Client: The target is bacterial glutathione synthetase: MIKLGIVMDPIAHINIKKDSSFAMLLEAQRRGYELHYMEMADLYLNNGEARARTRLLSVEQNYDKWYEFGSEQDIALADLNVVTDA

The starting nanobody is: QVQLQESGGGLVQAGGSLRLSCAASERISSFLEMGWYRQAPGKEREFVATIYIDGETDYADSVKGRFTISRDNAKNTVYLQMNSLKPEDTAVYYCAAEKIEFFMFYEYWGQGTQVTVSS

This is the structural model for those sequences.
Amino acid sequence: MIKLGIVMDPIAHINIKKDSSFAMLLEAQRRGYELHYMEMADLYLNNGEARARTRLLSVEQNYDKWYEFGSEQDIALADLNVVTDA
Amino acid sequence: QVQLQESGGGLVQAGGSLRLSCAASERISSFLEMGWYRQAPGKEREFVATIYIDGETDYADSVKGRFTISRDNAKNTVYLQMNSLKPEDTAVYYCAAEKIEFFMFYEYWGQGTQVTVSS
Repeated sequence: MIKLGIVMDPIAHINIKKDSSFAMLLEAQRRGYELHYMEMADLYLNNGEARARTRLLSVEQNYDKWYEFGSEQDIALADLNVVTDA
Repeated sequence: QVQLQESGGGLVQAGGSLRLSCAASERISSFLEMGWYRQAPGKEREFVATIYIDGETDYADSVKGRFTISRDNAKNTVYLQMNSLKPEDTAVYYCAAEKIEFFMFYEYWGQGTQVTVSS
């Protein structure tokens, strides 16, 4: 199971018609990857270990509702394949 | 730019073995998957095997039990061990790798290495 750590600006504020990041999220989901959503404020250090409070993310090509959050997890970044928006 | 370089191809008699190598110009731990594809003359390129970043593998039915994909992260290299080779395995073998960077998928291909299996 591939677990992507998605570090991005608030997904509620993106323009899905123009945002290439959203196209990547749709394709990663289609491939069956777990999308672990986080914002920069969710990252923290615990005794030198990088961790995040993440939420599982589902996405849909729907201009009125393009995302939904699932369960929240506290996870080590080392257990994720982390990608960032820049 | 990511570069992939295949080696280990050649001529082998049916029933023989070859090991292909694919050396990457960057750490292979940055790729979500790496794998092998092949193309015989006059045919479409076809999937052979892949290894995912989590270590899971997948194989085309035509090679299961005969081919084994593996990797060595310290050498930035992925291998394809090909055993019990058949004339129908004759093809150019391509290494491919894929990653996500800046929220985009990037696909990289080597130039290919010829494998010829004589009867």

Consultant: Structures and outcomes here are computed, not measured, with each edit's effect inferred from how a predicted interface scores.

Client: Numbering each chain sequentially, what do the binder edits L32N, E98Q and M104S do?

Consultant: The predicted effect is negative, so the starting design remains the parent sequence. Binder L32 rests against target I2, L4, Y33 and N81, E98 forms a salt bridge with target R31, and M104 grazes target S20 and M24. The candidate has no reliable placement. Losing hydrophobic surface or charge could each be responsible.

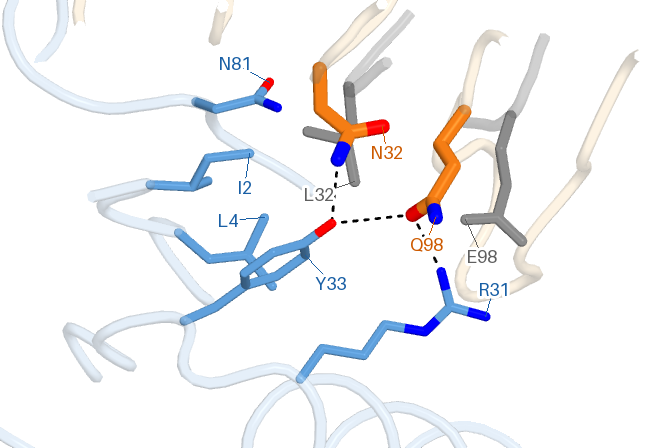
L32N and E98Q, with old side chains gray, new ones orange, and target I2, L4, R31, Y33 and N81 blue. In every panel, a dashed line is a polar contact in that particular model; a bond that most other predictions lack is treated as absent in the text.

Client: What about D54M, F103L and F105D?

Consultant: This candidate is inferior by the score and is dropped. Binder D54 hydrogen-bonds to the target's M1 backbone. F103 nestles among target I6, M8, S21, M24 and V83 through D85, while F105 lies against target M24, E27, A28, R31 and Y33. The new arrangement is uncertain, but aspartate plausibly suits neither that largely nonpolar patch nor the target's acidic E27.

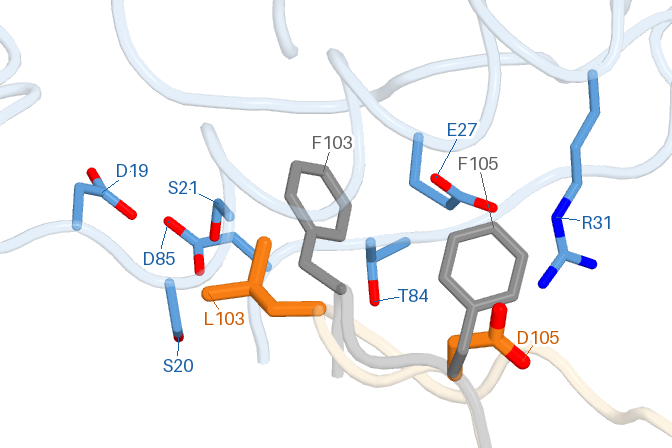
F103L and F105D laid onto the parent's pose, near target S21, E27, R31 and D85.

Client: And Y52K alone?

Consultant: Its predicted effect is positive, and it joins the parent sequence. Tyrosine and lysine both touch target I2, so the ring seems dispensable, though the contacts don't explain the gain.

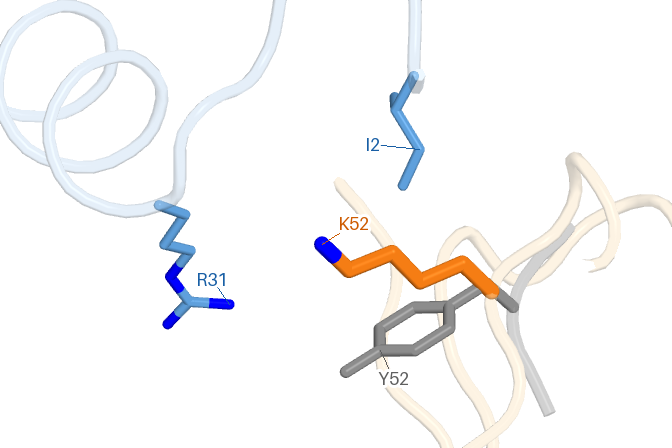
Y52K with target I2 and R31.

Client: How do I100Y and F102Y fare?

Consultant: They are far inferior by the score, and neither stays. Binder I100 sits among target L4, M24 and V83, and F102 meets target A86. The candidate cannot be placed confidently. A bulky ring with a hydroxyl may fit poorly in isoleucine's hydrophobic site, but this pair doesn't separate the edits.

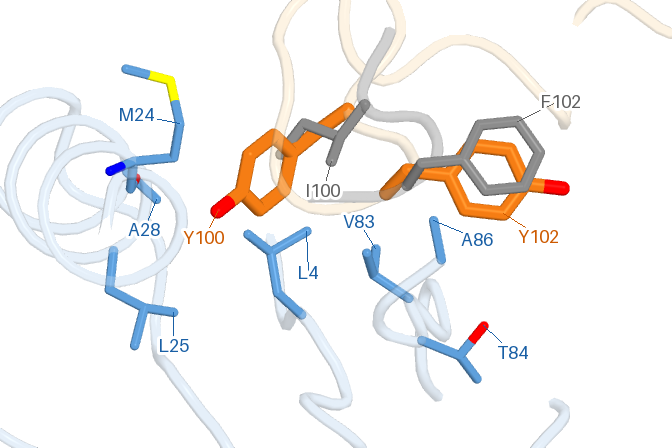
I100Y and F102Y near target L4, M24, V83 and A86.

Client: What comes of I53V with E107D?

Consultant: The predicted effect is positive, and both carry forward. The smaller V53 keeps target I2 but gives up N81, while binder position 107 has no steady contact either way. Binder S29 gains a backbone hydrogen bond to target N81, and binder D54 now touches target I2. Meanwhile, binder L32 loses target I2, and F105 loses target Y33. The benefit may come from the loops resettling.

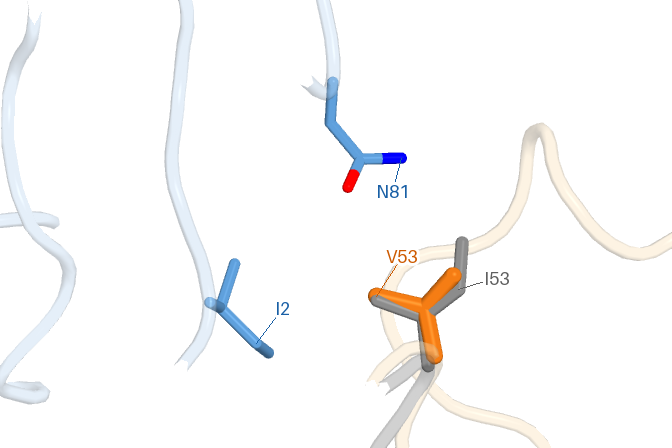
I53V beside target I2 and N81.

Client: And K52M with I100F?

Consultant: By the score, this is inferior, so the parent sequence stands. M52 still touches target I2, and F100 keeps target L4 and M24 but trades V83 for T84. Neighboring binder residues gain contacts, including a backbone hydrogen bond from F102 to target T84, but binder S29 and L32 both lose target N81. The larger ring may nudge the nanobody out of position.

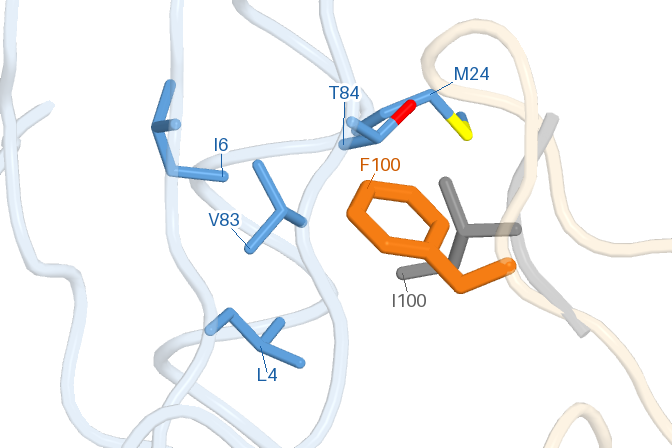
I100F among target L4, M24, V83 and T84.

Client: What happens with T57I, K99R and E101D?

Consultant: The candidate is superior by the score and becomes the parent sequence. None of these positions steadily touches the target before or after, and binder F102 loses its contact with target A86. The contacts leave this gain unexplained.

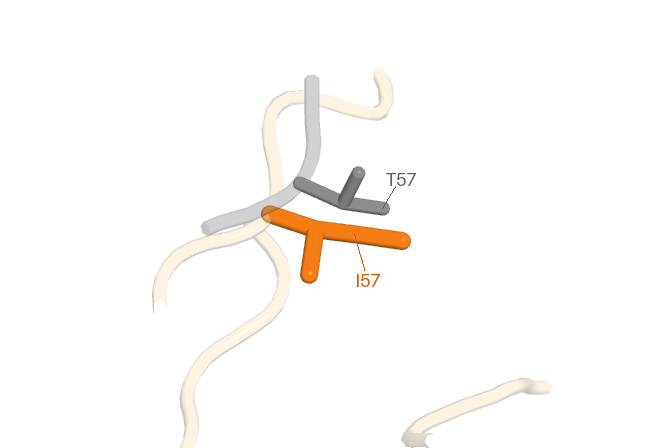
T57I, with no target residue close enough to draw.

Client: What does I100Y do by itself?

Consultant: The predicted effect is strongly negative, so I100 stays. Its fit against target L4, M24 and V83 gives way to an uncertain placement. This edit alone is enough to do the damage, probably by crowding the site or burying a hydroxyl without a partner.

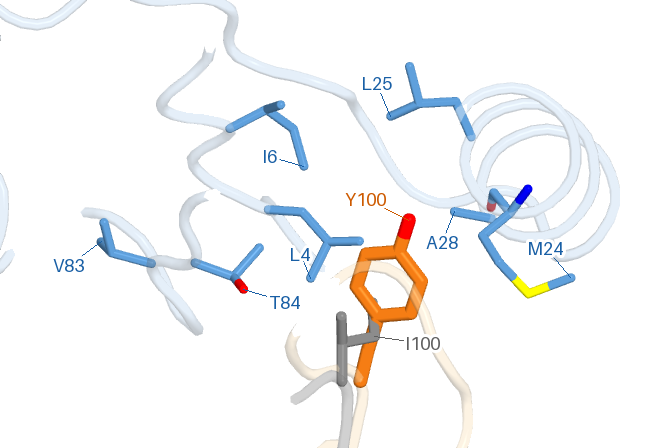
I100Y with target L4, I6, M24 and V83.

Client: And E98Q by itself?

Consultant: It is far inferior by the score and is discarded. The salt bridge to target R31 becomes a hydrogen bond. Binder L32 picks up target I2 and L4, and binder E33 hydrogen-bonds to target Y33, but binder S29 loses target N81 and D54 loses target I2. Glutamine is about glutamate's size, which suggests the charge is what matters.

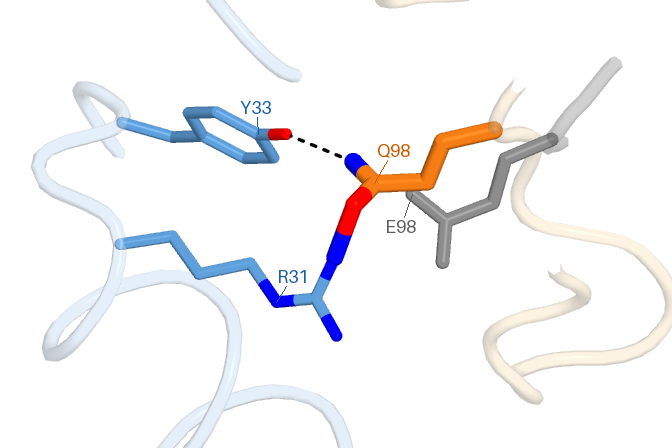
E98Q beside target R31 and Y33.

Client: How about E56N, D58N and F102H?

Consultant: The predicted effect is about neutral, and the parent sequence is unchanged. Binder positions 56 and 58 make no lasting target contact in either form. H102 leans on target A86, whereas F102 only brushes target T84 and D85.

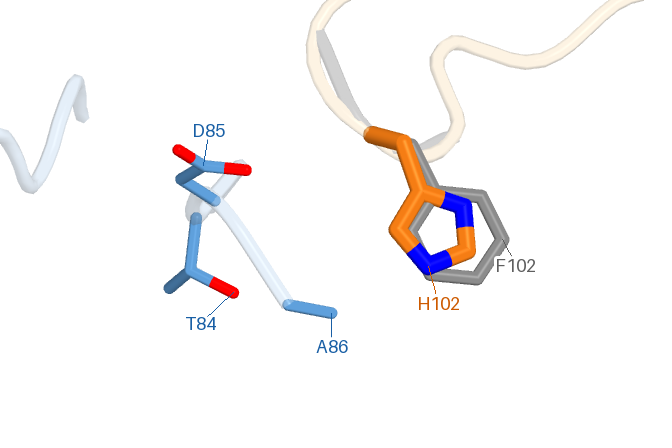
F102H near target T84, D85 and A86.

Client: What about F103L with F105Y?

Consultant: The predicted effect is strongly negative, and neither is kept. L103 retains most of phenylalanine's contacts but loses target M8, while Y105 loses target A28 and Y33. Binder S29 also loses its bond to target N81, although binder L32, F102 and M104 gain contacts. Leucine may underfill its site, or the added hydroxyl may displace the ring at 105.

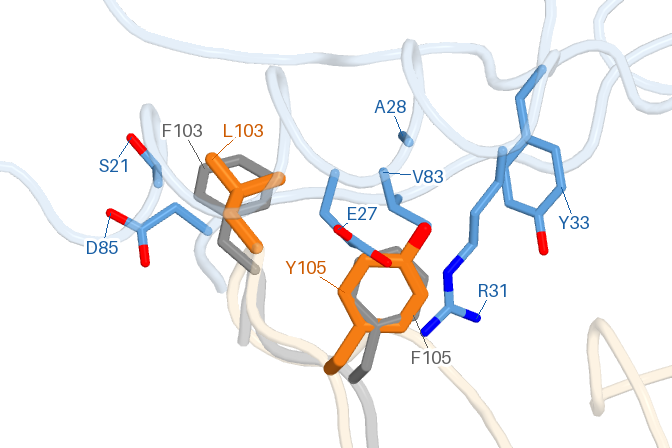
F103L and F105Y with target S21, A28, R31, Y33 and V83.

Client: And F105Y paired with L32Y?

Consultant: That candidate is far inferior by the score and is set aside. In the parent, binder L32 touches target Y33 and N81, and F105 lies along the target helix from M24 to R31. No dependable arrangement emerges with the tyrosines. F105Y is again suspect, but it isn't isolated.

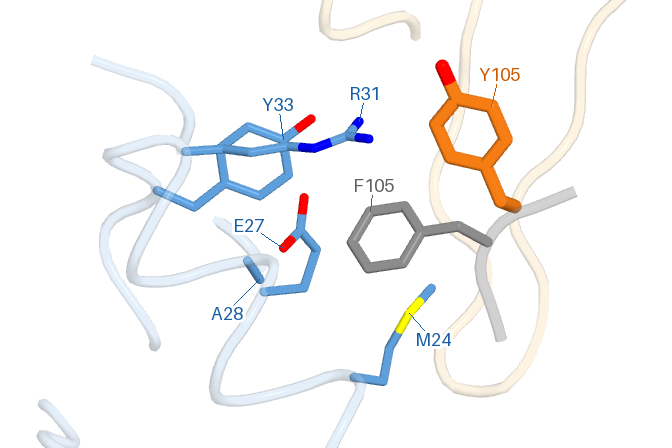
F105Y with target M24, E27, A28, R31 and Y33.

Client: What do S30Q, E98D and I100W give?

Consultant: A strongly negative predicted effect, so the parent sequence holds. Binder S30 only skims target N81, and the candidate's own contacts are uncertain. The shorter D98 may struggle to reach target R31, and tryptophan may overfill the space between target L4, M24 and V83.

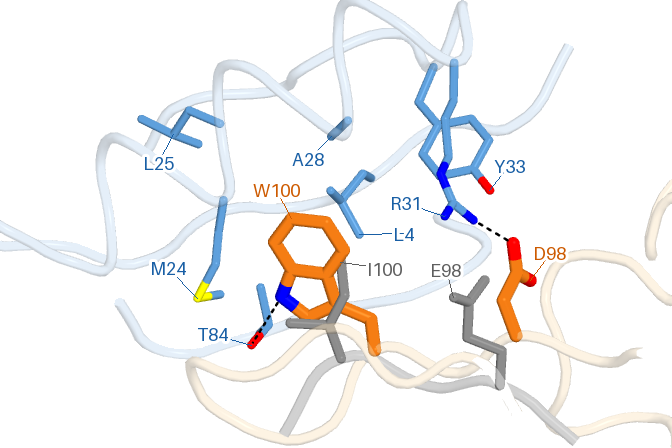
I100W and E98D near target L4, M24, R31 and Y33.

Client: How do I28L, F102H and Y106T fare?

Consultant: They are superior by the score, and all enter the parent sequence. H102 hydrogen-bonds to the target's A86 backbone, which phenylalanine's side chain cannot do. Binder positions 28 and 106 remain without steady contacts, and F103 exchanges target M8 for I6. The new bond may help, but F102H also appears in the neutral candidate, so it cannot take sole credit.

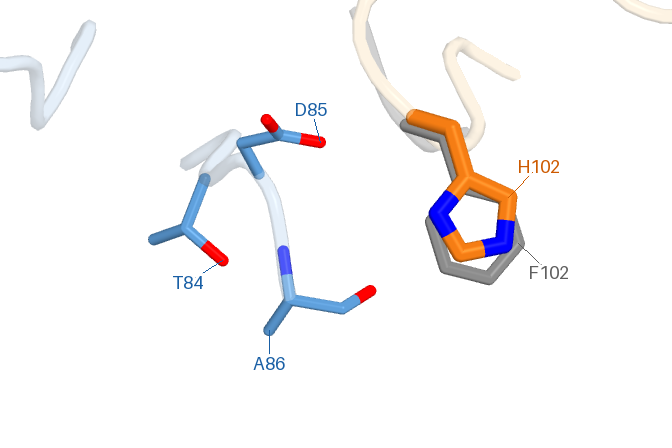
F102H beside target T84, D85 and A86.

Client: What about L32E, K52R and F103Y?

Consultant: The predicted effect is strongly negative, and none is adopted. The candidate's placement is unresolved. E32 puts a charge where leucine meets target Y33, R52 enlarges the group beside target I2, and Y103 brings a hydroxyl toward a site lined partly by target I6, M24 and V83. Any of them could contribute.

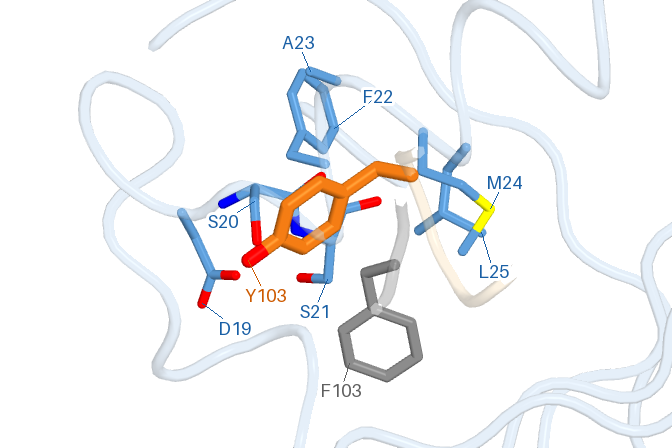
F103Y laid onto the parent's pose, near target S20, S21 and M24.

Client: And D54M, F103H and F105W?

Consultant: This is far inferior by the score, leaving the parent sequence in place. There is no trustworthy pose to inspect. Methionine presumably forfeits D54's hydrogen bond to target M1, histidine is more polar against target I6 and V83, and tryptophan may crowd the target helix around A28.

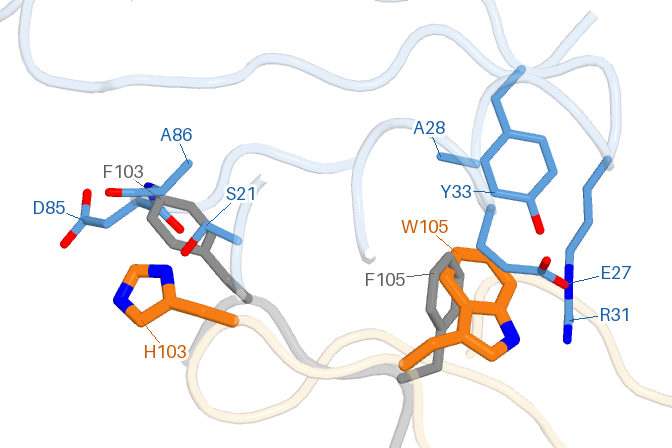
F103H and F105W with target S21, E27, A28, R31 and D85.

Client: What about D54N, F103M and F105L?

Consultant: The predicted effect is strongly negative, so these are left out too. D54's bond to target M1 and both rings' contacts around target M24 give way to an ill-defined interface. The replacements at 103 and 105 are hydrophobic, hinting that ring shape matters as well, though D54N clouds that reading.

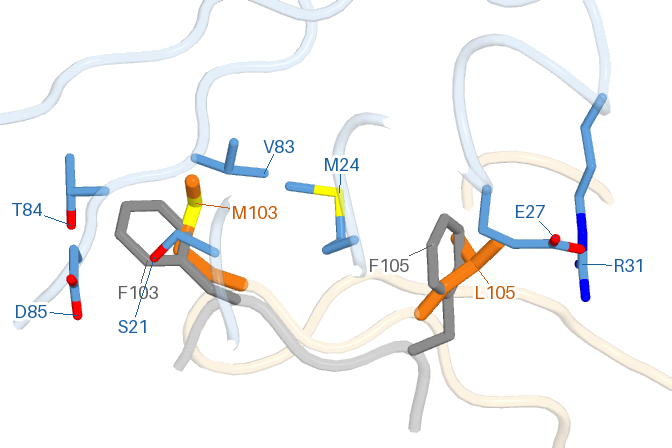
F103M and F105L near target S21, M24, R31 and V83.

Client: Which design is best overall?

Consultant: The one carrying I28L, Y52K, I53V, T57I, K99R, E101D, F102H, Y106T and E107D. It is far superior to the start by the score, with a confidently predicted interface: QVQLQESGGGLVQAGGSLRLSCAASERLSSFLEMGWYRQAPGKEREFVATIKVDGEIDYADSVKGRFTISRDNAKNTVYLQMNSLKPEDTAVYYCAAERIDHFMFTDYWGQGTQVTVSS

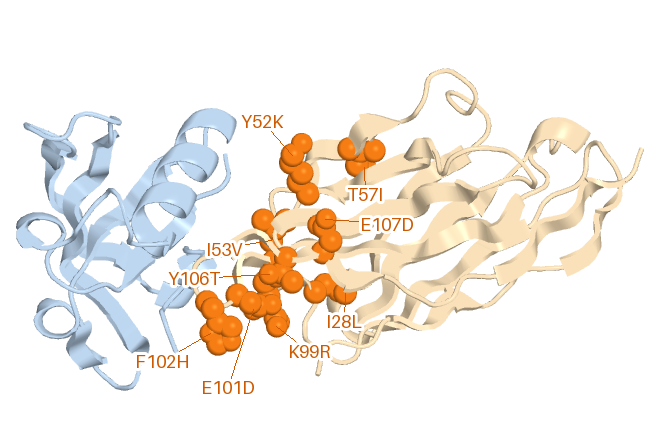
The final complex, with the target pale blue, the binder pale orange and side chains that differ from the start as orange spheres.

Client: What does this target want from a binder?

Consultant: The predictions favor a hydrophobic CDR3 core around target M24. That means isoleucine at binder position 100, against target L4 and V83, and phenylalanines at 103 and 105, reaching target I6 and A28 respectively. Beside them, they favor glutamate at 98, paired with target R31.

At the rim, the favored design keeps L32 against target Y33 and N81, and K52 and V53 against target I2. Binder S29, D54 and H102 supply hydrogen bonds to target N81, M1 and A86, respectively.

The clearest things to avoid are I100Y and E98Q, each strongly unfavorable alone. Other aromatics at 100, more polar residues at 32, and replacements at 54, 103 or 105 also look unfavorable, though only in combined edits. The predictions favor preserving the core and varying its neighbors, such as 52, 53 and 102.